The starting design was a nanobody modelled against a luciferase-like protein from Ktedonobacteria, with all three CDR loops and part of its framework touching the target. The structures described here, like every gain or loss in binding, are computational estimates rather than measurements.

Target sequence: MVRMKYGFVLLGNDKQVVELAQEAEAAGWDAIFLPDDYGSAWLRLAAIAMKTERIRLGTMLTPLPQHHPWTVAAQAATLDHLSNGRVILAAGLGVLELDKFGLQENRKRAQMLDEGLDLLSLWWQGTSMRELTYQGRHYQLAEMAADVSWPTHKPLQQPRIPIWVVGGEKASQVRRSARWDGALMHGSPEEIRQRRAMIEAQRIDSVPLEYIVEGETPGNDPEQARAITQAYAEAGATWWIESMWEEKDRGYDIRERIRMGPPGGVQVR

Starting nanobody: DVQLQASGGGSVQAGGSLRLSCVASQNISTFKLVGWYRQVPGSQRERVALILYGEKYYAGSVEGRFTISRDNAKNSIYLQMNNLKPEDSAVYYCRAMQYNDYWGQGTQVTVSS

Numbering runs sequentially along each chain rather than following an antibody scheme. The binder's CDR1 lay along target H186, G215 and W245, its CDR2 met target P35, W245 and E97, and its CDR3 reached target V166, L184 and E214. Below, changed residues always belong to the binder and their contact partners to the target.

The first variant combined F31→L in CDR1, G54→N in CDR2, and Q98→H and N100→L in CDR3. F31 had rested on H186, G54 had grazed W245 and E247, Q98 had hydrogen-bonded to E214, and N100 to Q173 and the G167 backbone. The prediction: a worse binder than the start. No reliable pose emerged, though leucine's inability to make side-chain hydrogen bonds may have contributed.

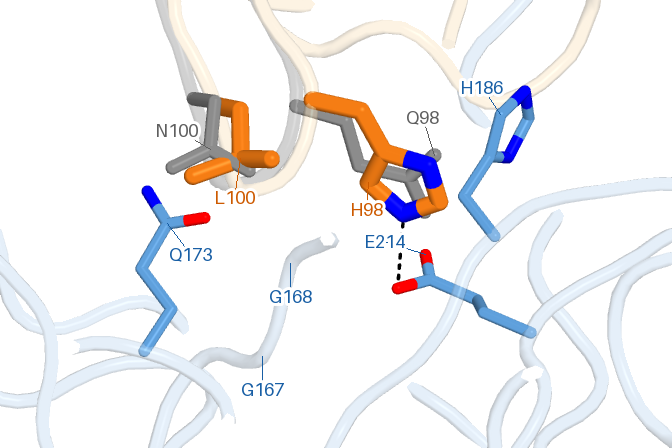
N100→L and Q98→H near target G167, Q173, H186 and E214, with old side chains gray, new ones orange and target residues blue. Only one of the repeated predictions is pictured each time, with dashes for its possible hydrogen bonds; a bond that most other predictions lack is treated as absent in the text.

Next, Y53→D replaced a CDR2 ring lying against P35 and W245, while Q98→I replaced the E214 partner. Our model suggested that the pair greatly hindered recognition of the target. The placement was uncertain, but aspartate would cover little surface and might repel nearby target D37.

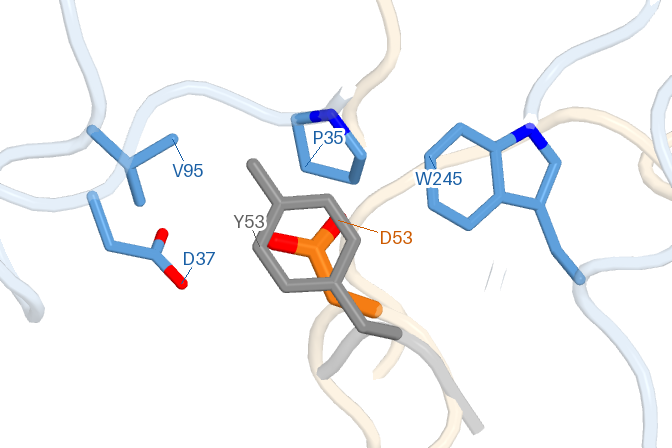
Y53→D beside target P35, D37 and W245.

F31→G, L33→P, R95→L and Y99→H came together. F31 had touched H186, L33 in CDR1 had touched V95, and R95 in CDR3 had formed a salt bridge with E97. Y99, also in CDR3, had nestled among L61, V166, L184 and M185 while hydrogen-bonding to E214. The expected effect on affinity was severely detrimental. With no dependable pose, the loss could not be assigned to any one change.

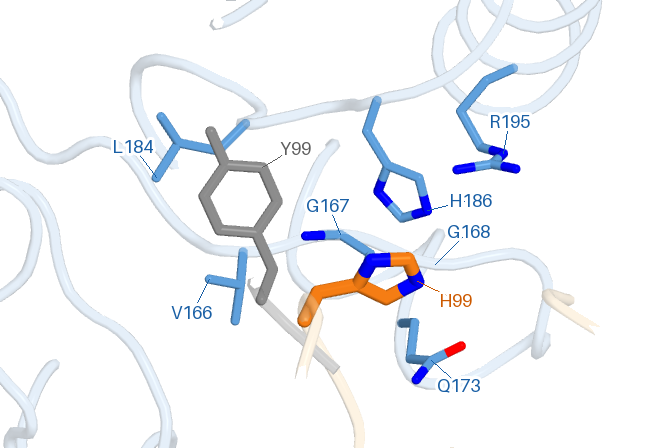
Y99→H near target V166, L184 and H186.

T30→M altered a CDR1 residue resting on G215, and Y99→K exchanged the tyrosine in that largely hydrophobic pocket. This variant was predicted to bind far less strongly than the starting design. Its position was unresolved, though burying a charge among nonpolar side chains is generally costly.

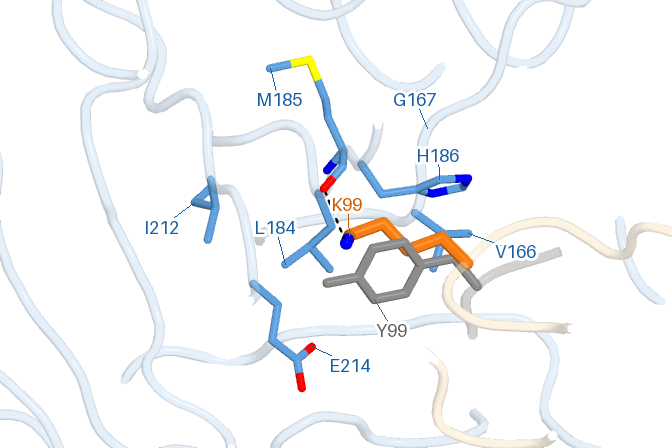
Y99→K near target V166, L184 and E214.

Y53→S and Y99→L removed the rings at P35 and W245 and in the pocket, respectively. The forecast: a much worse binder. The model settled on no trustworthy arrangement. Leucine kept the hydrophobicity but lacked a hydroxyl for E214, and serine was probably too small to cover W245.

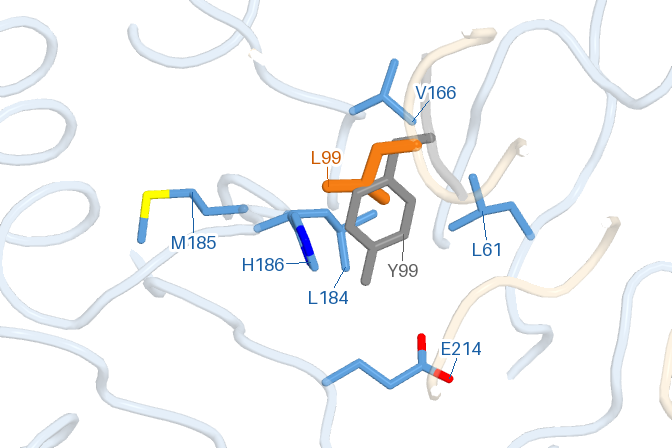
Y99→L among target L61, V166, L184 and E214.

N27→R changed a CDR1 residue with no lasting contact, and Y53→R again replaced the ring against P35 and W245. Our model suggested that these changes enhanced recognition, making this the best design so far. R27 lay against H186, bonded to it through its own backbone, and hydrogen-bonded to the E214 backbone. R53 kept the tyrosine's contacts and added a salt bridge to D37, plausibly because arginine offers both a long packing surface and a positive tip. Binder R70 also paired with target E246, although binder K32 and Q98 lost hydrogen bonds to target M60 and E214, respectively.

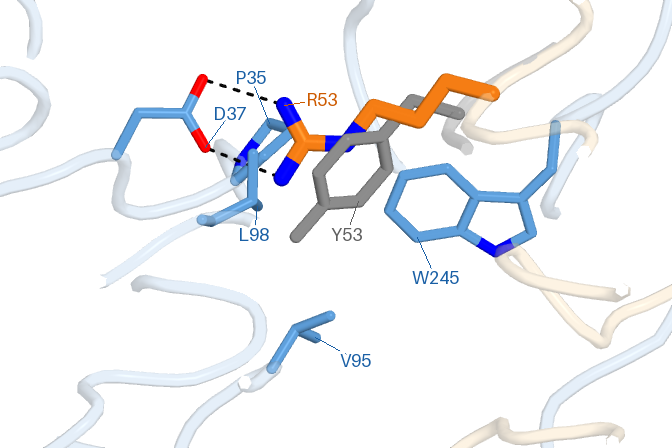
Y53→R beside target P35, D37 and W245.

On that background, G54→A enlarged a residue skimming W245 and E246, and R95→S removed the charge paired with E97. The computed effect on affinity was strongly detrimental. The complex could not be modelled with confidence, but serine could not have preserved the salt bridge.

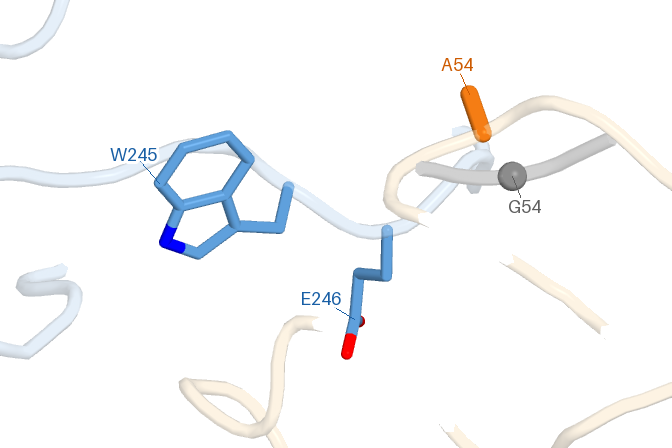
G54→A near target W245 and E246.

Within CDR3, N100→E changed the partner of Q173, and Y102→K changed a residue without a consistent contact. The variant was predicted to bind more strongly than the best design so far, and both changes were kept. E100 still hydrogen-bonded to Q173 and K102 found no regular partner, so the contacts did not explain the gain.

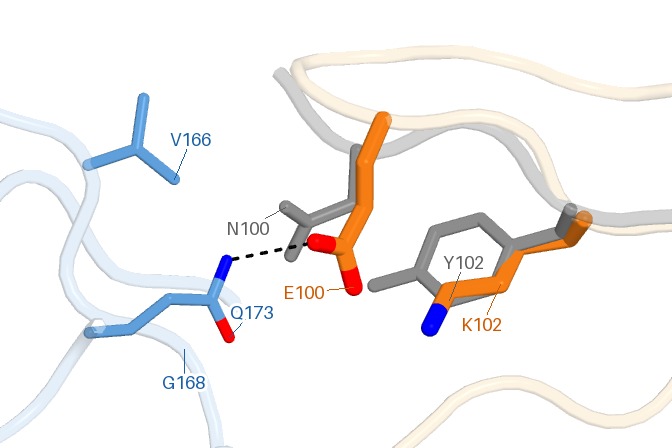
N100→E and Y102→K, with target V166, G168 and Q173.

R27→Y replaced the arginine engaging H186 and the E214 backbone, while Y99→Q replaced the pocket tyrosine. The prediction: a far worse binder. No credible pose was found. Glutamine could still hydrogen-bond, but would presumably fill the pocket less well than a ring.

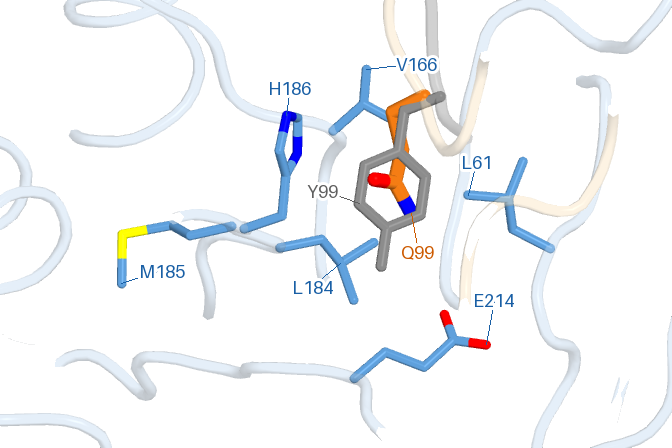
Y99→Q among target L61, V166, L184 and E214.

Q98→E changed a residue that by now lay against H186 and hydrogen-bonded to it, and Y99→R changed the pocket residue. Our model suggested that together they badly hindered recognition. The binding mode was unclear, but E98 might have repelled target E214, and R99 would have brought charge into nonpolar surroundings.

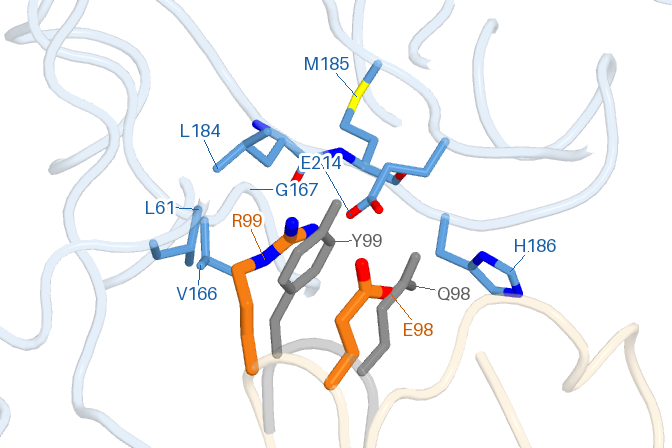
Y99→R and Q98→E laid onto the earlier design's pose, near target L184, H186 and E214.

Another variant carried Q26→H, F31→T and K32→M in CDR1, plus G54→V. Q26 had hydrogen-bonded to E191, F31 had touched H186, K32 had leaned on W245, and G54 had brushed W245 and E246. The expected effect on affinity was highly detrimental. No convincing complex formed in the model, leaving the cause open.

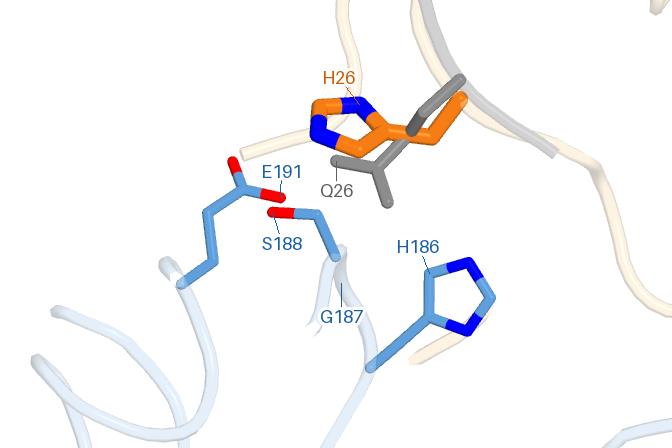
Q26→H laid onto the earlier design's pose, near target H186 and E191.

K32→R exchanged the lysine against W245, and M97→G removed a CDR3 side chain resting on V95. This variant was computed to bind more strongly than the best design so far and took its place. R32 kept W245 while adding a salt bridge to E214 and a hydrogen bond to the M60 backbone. G97 only grazed V95, and binder R47 gained a salt bridge with target E97. Arginine's broad, hydrogen-bonding tip offered a likely explanation, although the glycine may also have helped the loop settle.

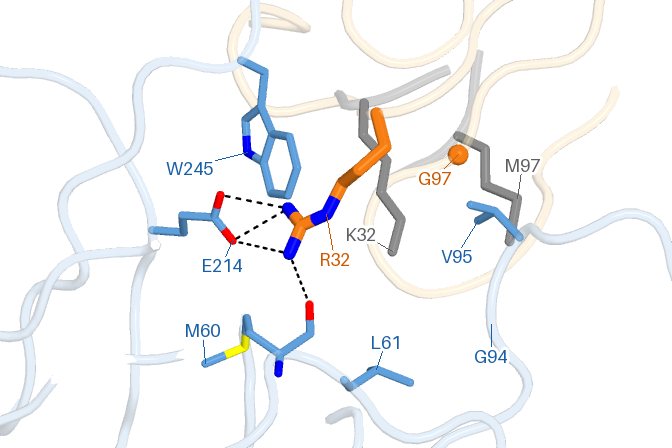
K32→R and M97→G near target M60, V95, E214 and W245.

R53→K swapped the residue spanning P35, W245 and D37. It came with Y99→E, at a tyrosine that now also touched M60 and made a backbone hydrogen bond with G94. The forecast: a much worse binder. The pose was indeterminate. Since lysine conserved the charge, the likelier cause was an acid placed in the pocket beside target E214.

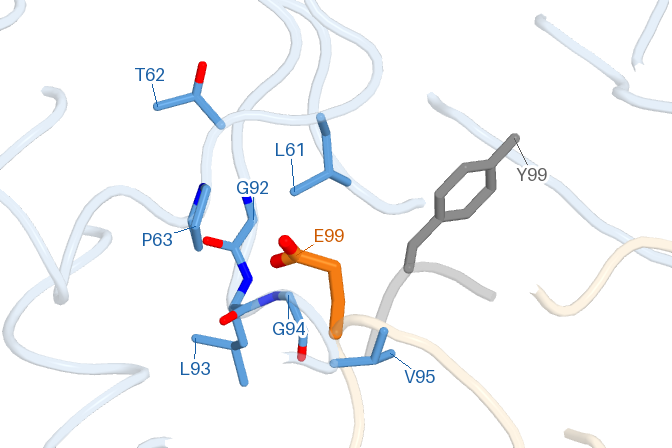
Y99→E laid onto the earlier design's pose, near target L61, G94 and V95.

R32→D reversed the charge of the residue linking M60, E214 and W245, and Q98→T shortened the partner of H186. Our model suggested that recognition was severely hindered. It gave no firm placement, but aspartate would be expected to repel E214 where arginine had attracted it.

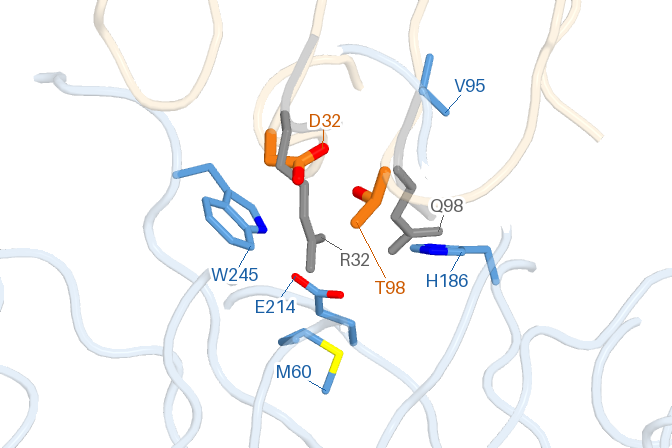
R32→D and Q98→T near target M60, H186, E214 and W245.

F31→T removed the ring on H186, and R53→E reversed the charge paired with D37. The predicted effect on affinity was strongly detrimental. T31 merely brushed W245, while E53 still touched W245 but sat close to the like-charged D37. Binder R27 also lost its packing with target H186 and its bond to the E214 backbone. Repulsion and lost packing probably both contributed.

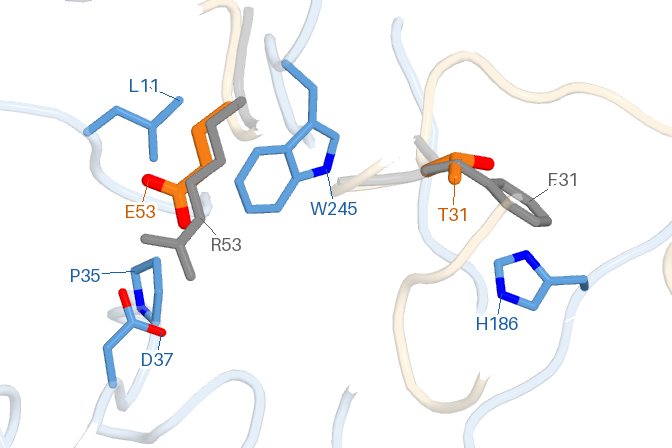
R53→E and F31→T near target P35, D37, H186 and W245.

G54→K added a long side chain where glycine had skimmed W245, and Q98→N trimmed the glutamine bonded to H186. The variant was expected to bind far less strongly than the best design so far. K54 reached E247, and N98 touched H186 without a hydrogen bond, perhaps being too short. Binder R27 lost its hold on target H186 and E214, suggesting that CDR1 had shifted.

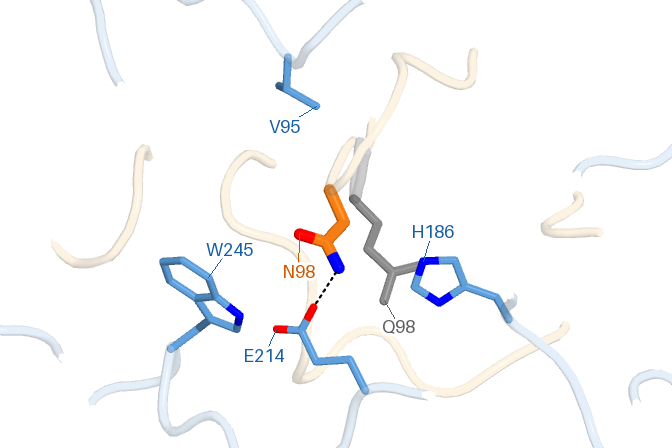
Q98→N near target H186, E214 and W245.

S29→N and L33→V in CDR1 were combined with L52→F and K56→A in CDR2. S29 had grazed W245, L33 had rested on V95, and the other two had no stable contacts. The prediction: a better binder, so all four were kept. N29 lightly touched E216 and W245, V33 stayed on V95, and F52 and A56 remained without partners. Binder D1 gained a backbone hydrogen bond with target H186, but these modest differences did not clearly explain the gain.

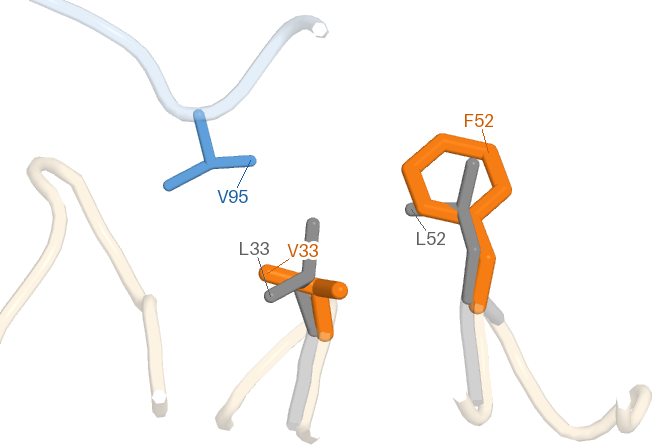
L33→V and L52→F, with target V95.

That variant was the best overall, with a confidently modelled interface and far better predicted binding than the start. It carried N27→R, S29→N, K32→R, L33→V, L52→F, Y53→R, K56→A, M97→G, N100→E and Y102→K.

Final nanobody: DVQLQASGGGSVQAGGSLRLSCVASQRINTFRVVGWYRQVPGSQRERVALIFRGEAYYAGSVEGRFTISRDNAKNSIYLQMNNLKPEDSAVYYCRAGQYEDKWGQGTQVTVSS

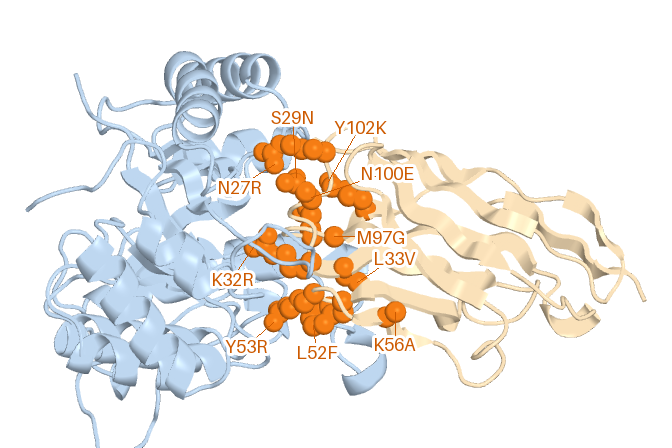
The whole final complex, with the target pale blue, the binder pale orange and side chains differing from the start as orange spheres.

Because changes always came in groups, the lessons for individual positions remained inferences. The predictions favored a binder with tyrosine at 99, filling the pocket of target M60, L61, V166 and L184 while hydrogen-bonding to E214. They favored arginines facing the target's acids: binder R32 with E214, R53 with D37, R70 with E246, and R47 and R95 with E97. Around target H186 they favored binder R27, an aromatic F31 and a glutamine at 98. Polar side chains at binder 26 and 100 met target E191 and Q173, and a small hydrophobic one at 33 sufficed for target V95.

On the binder, the predictions argued against acids at 32 or 53 and against giving up R95. They also disfavored replacing F31, G54, Q98 or Y99, since every variant that did so was computed to bind less well.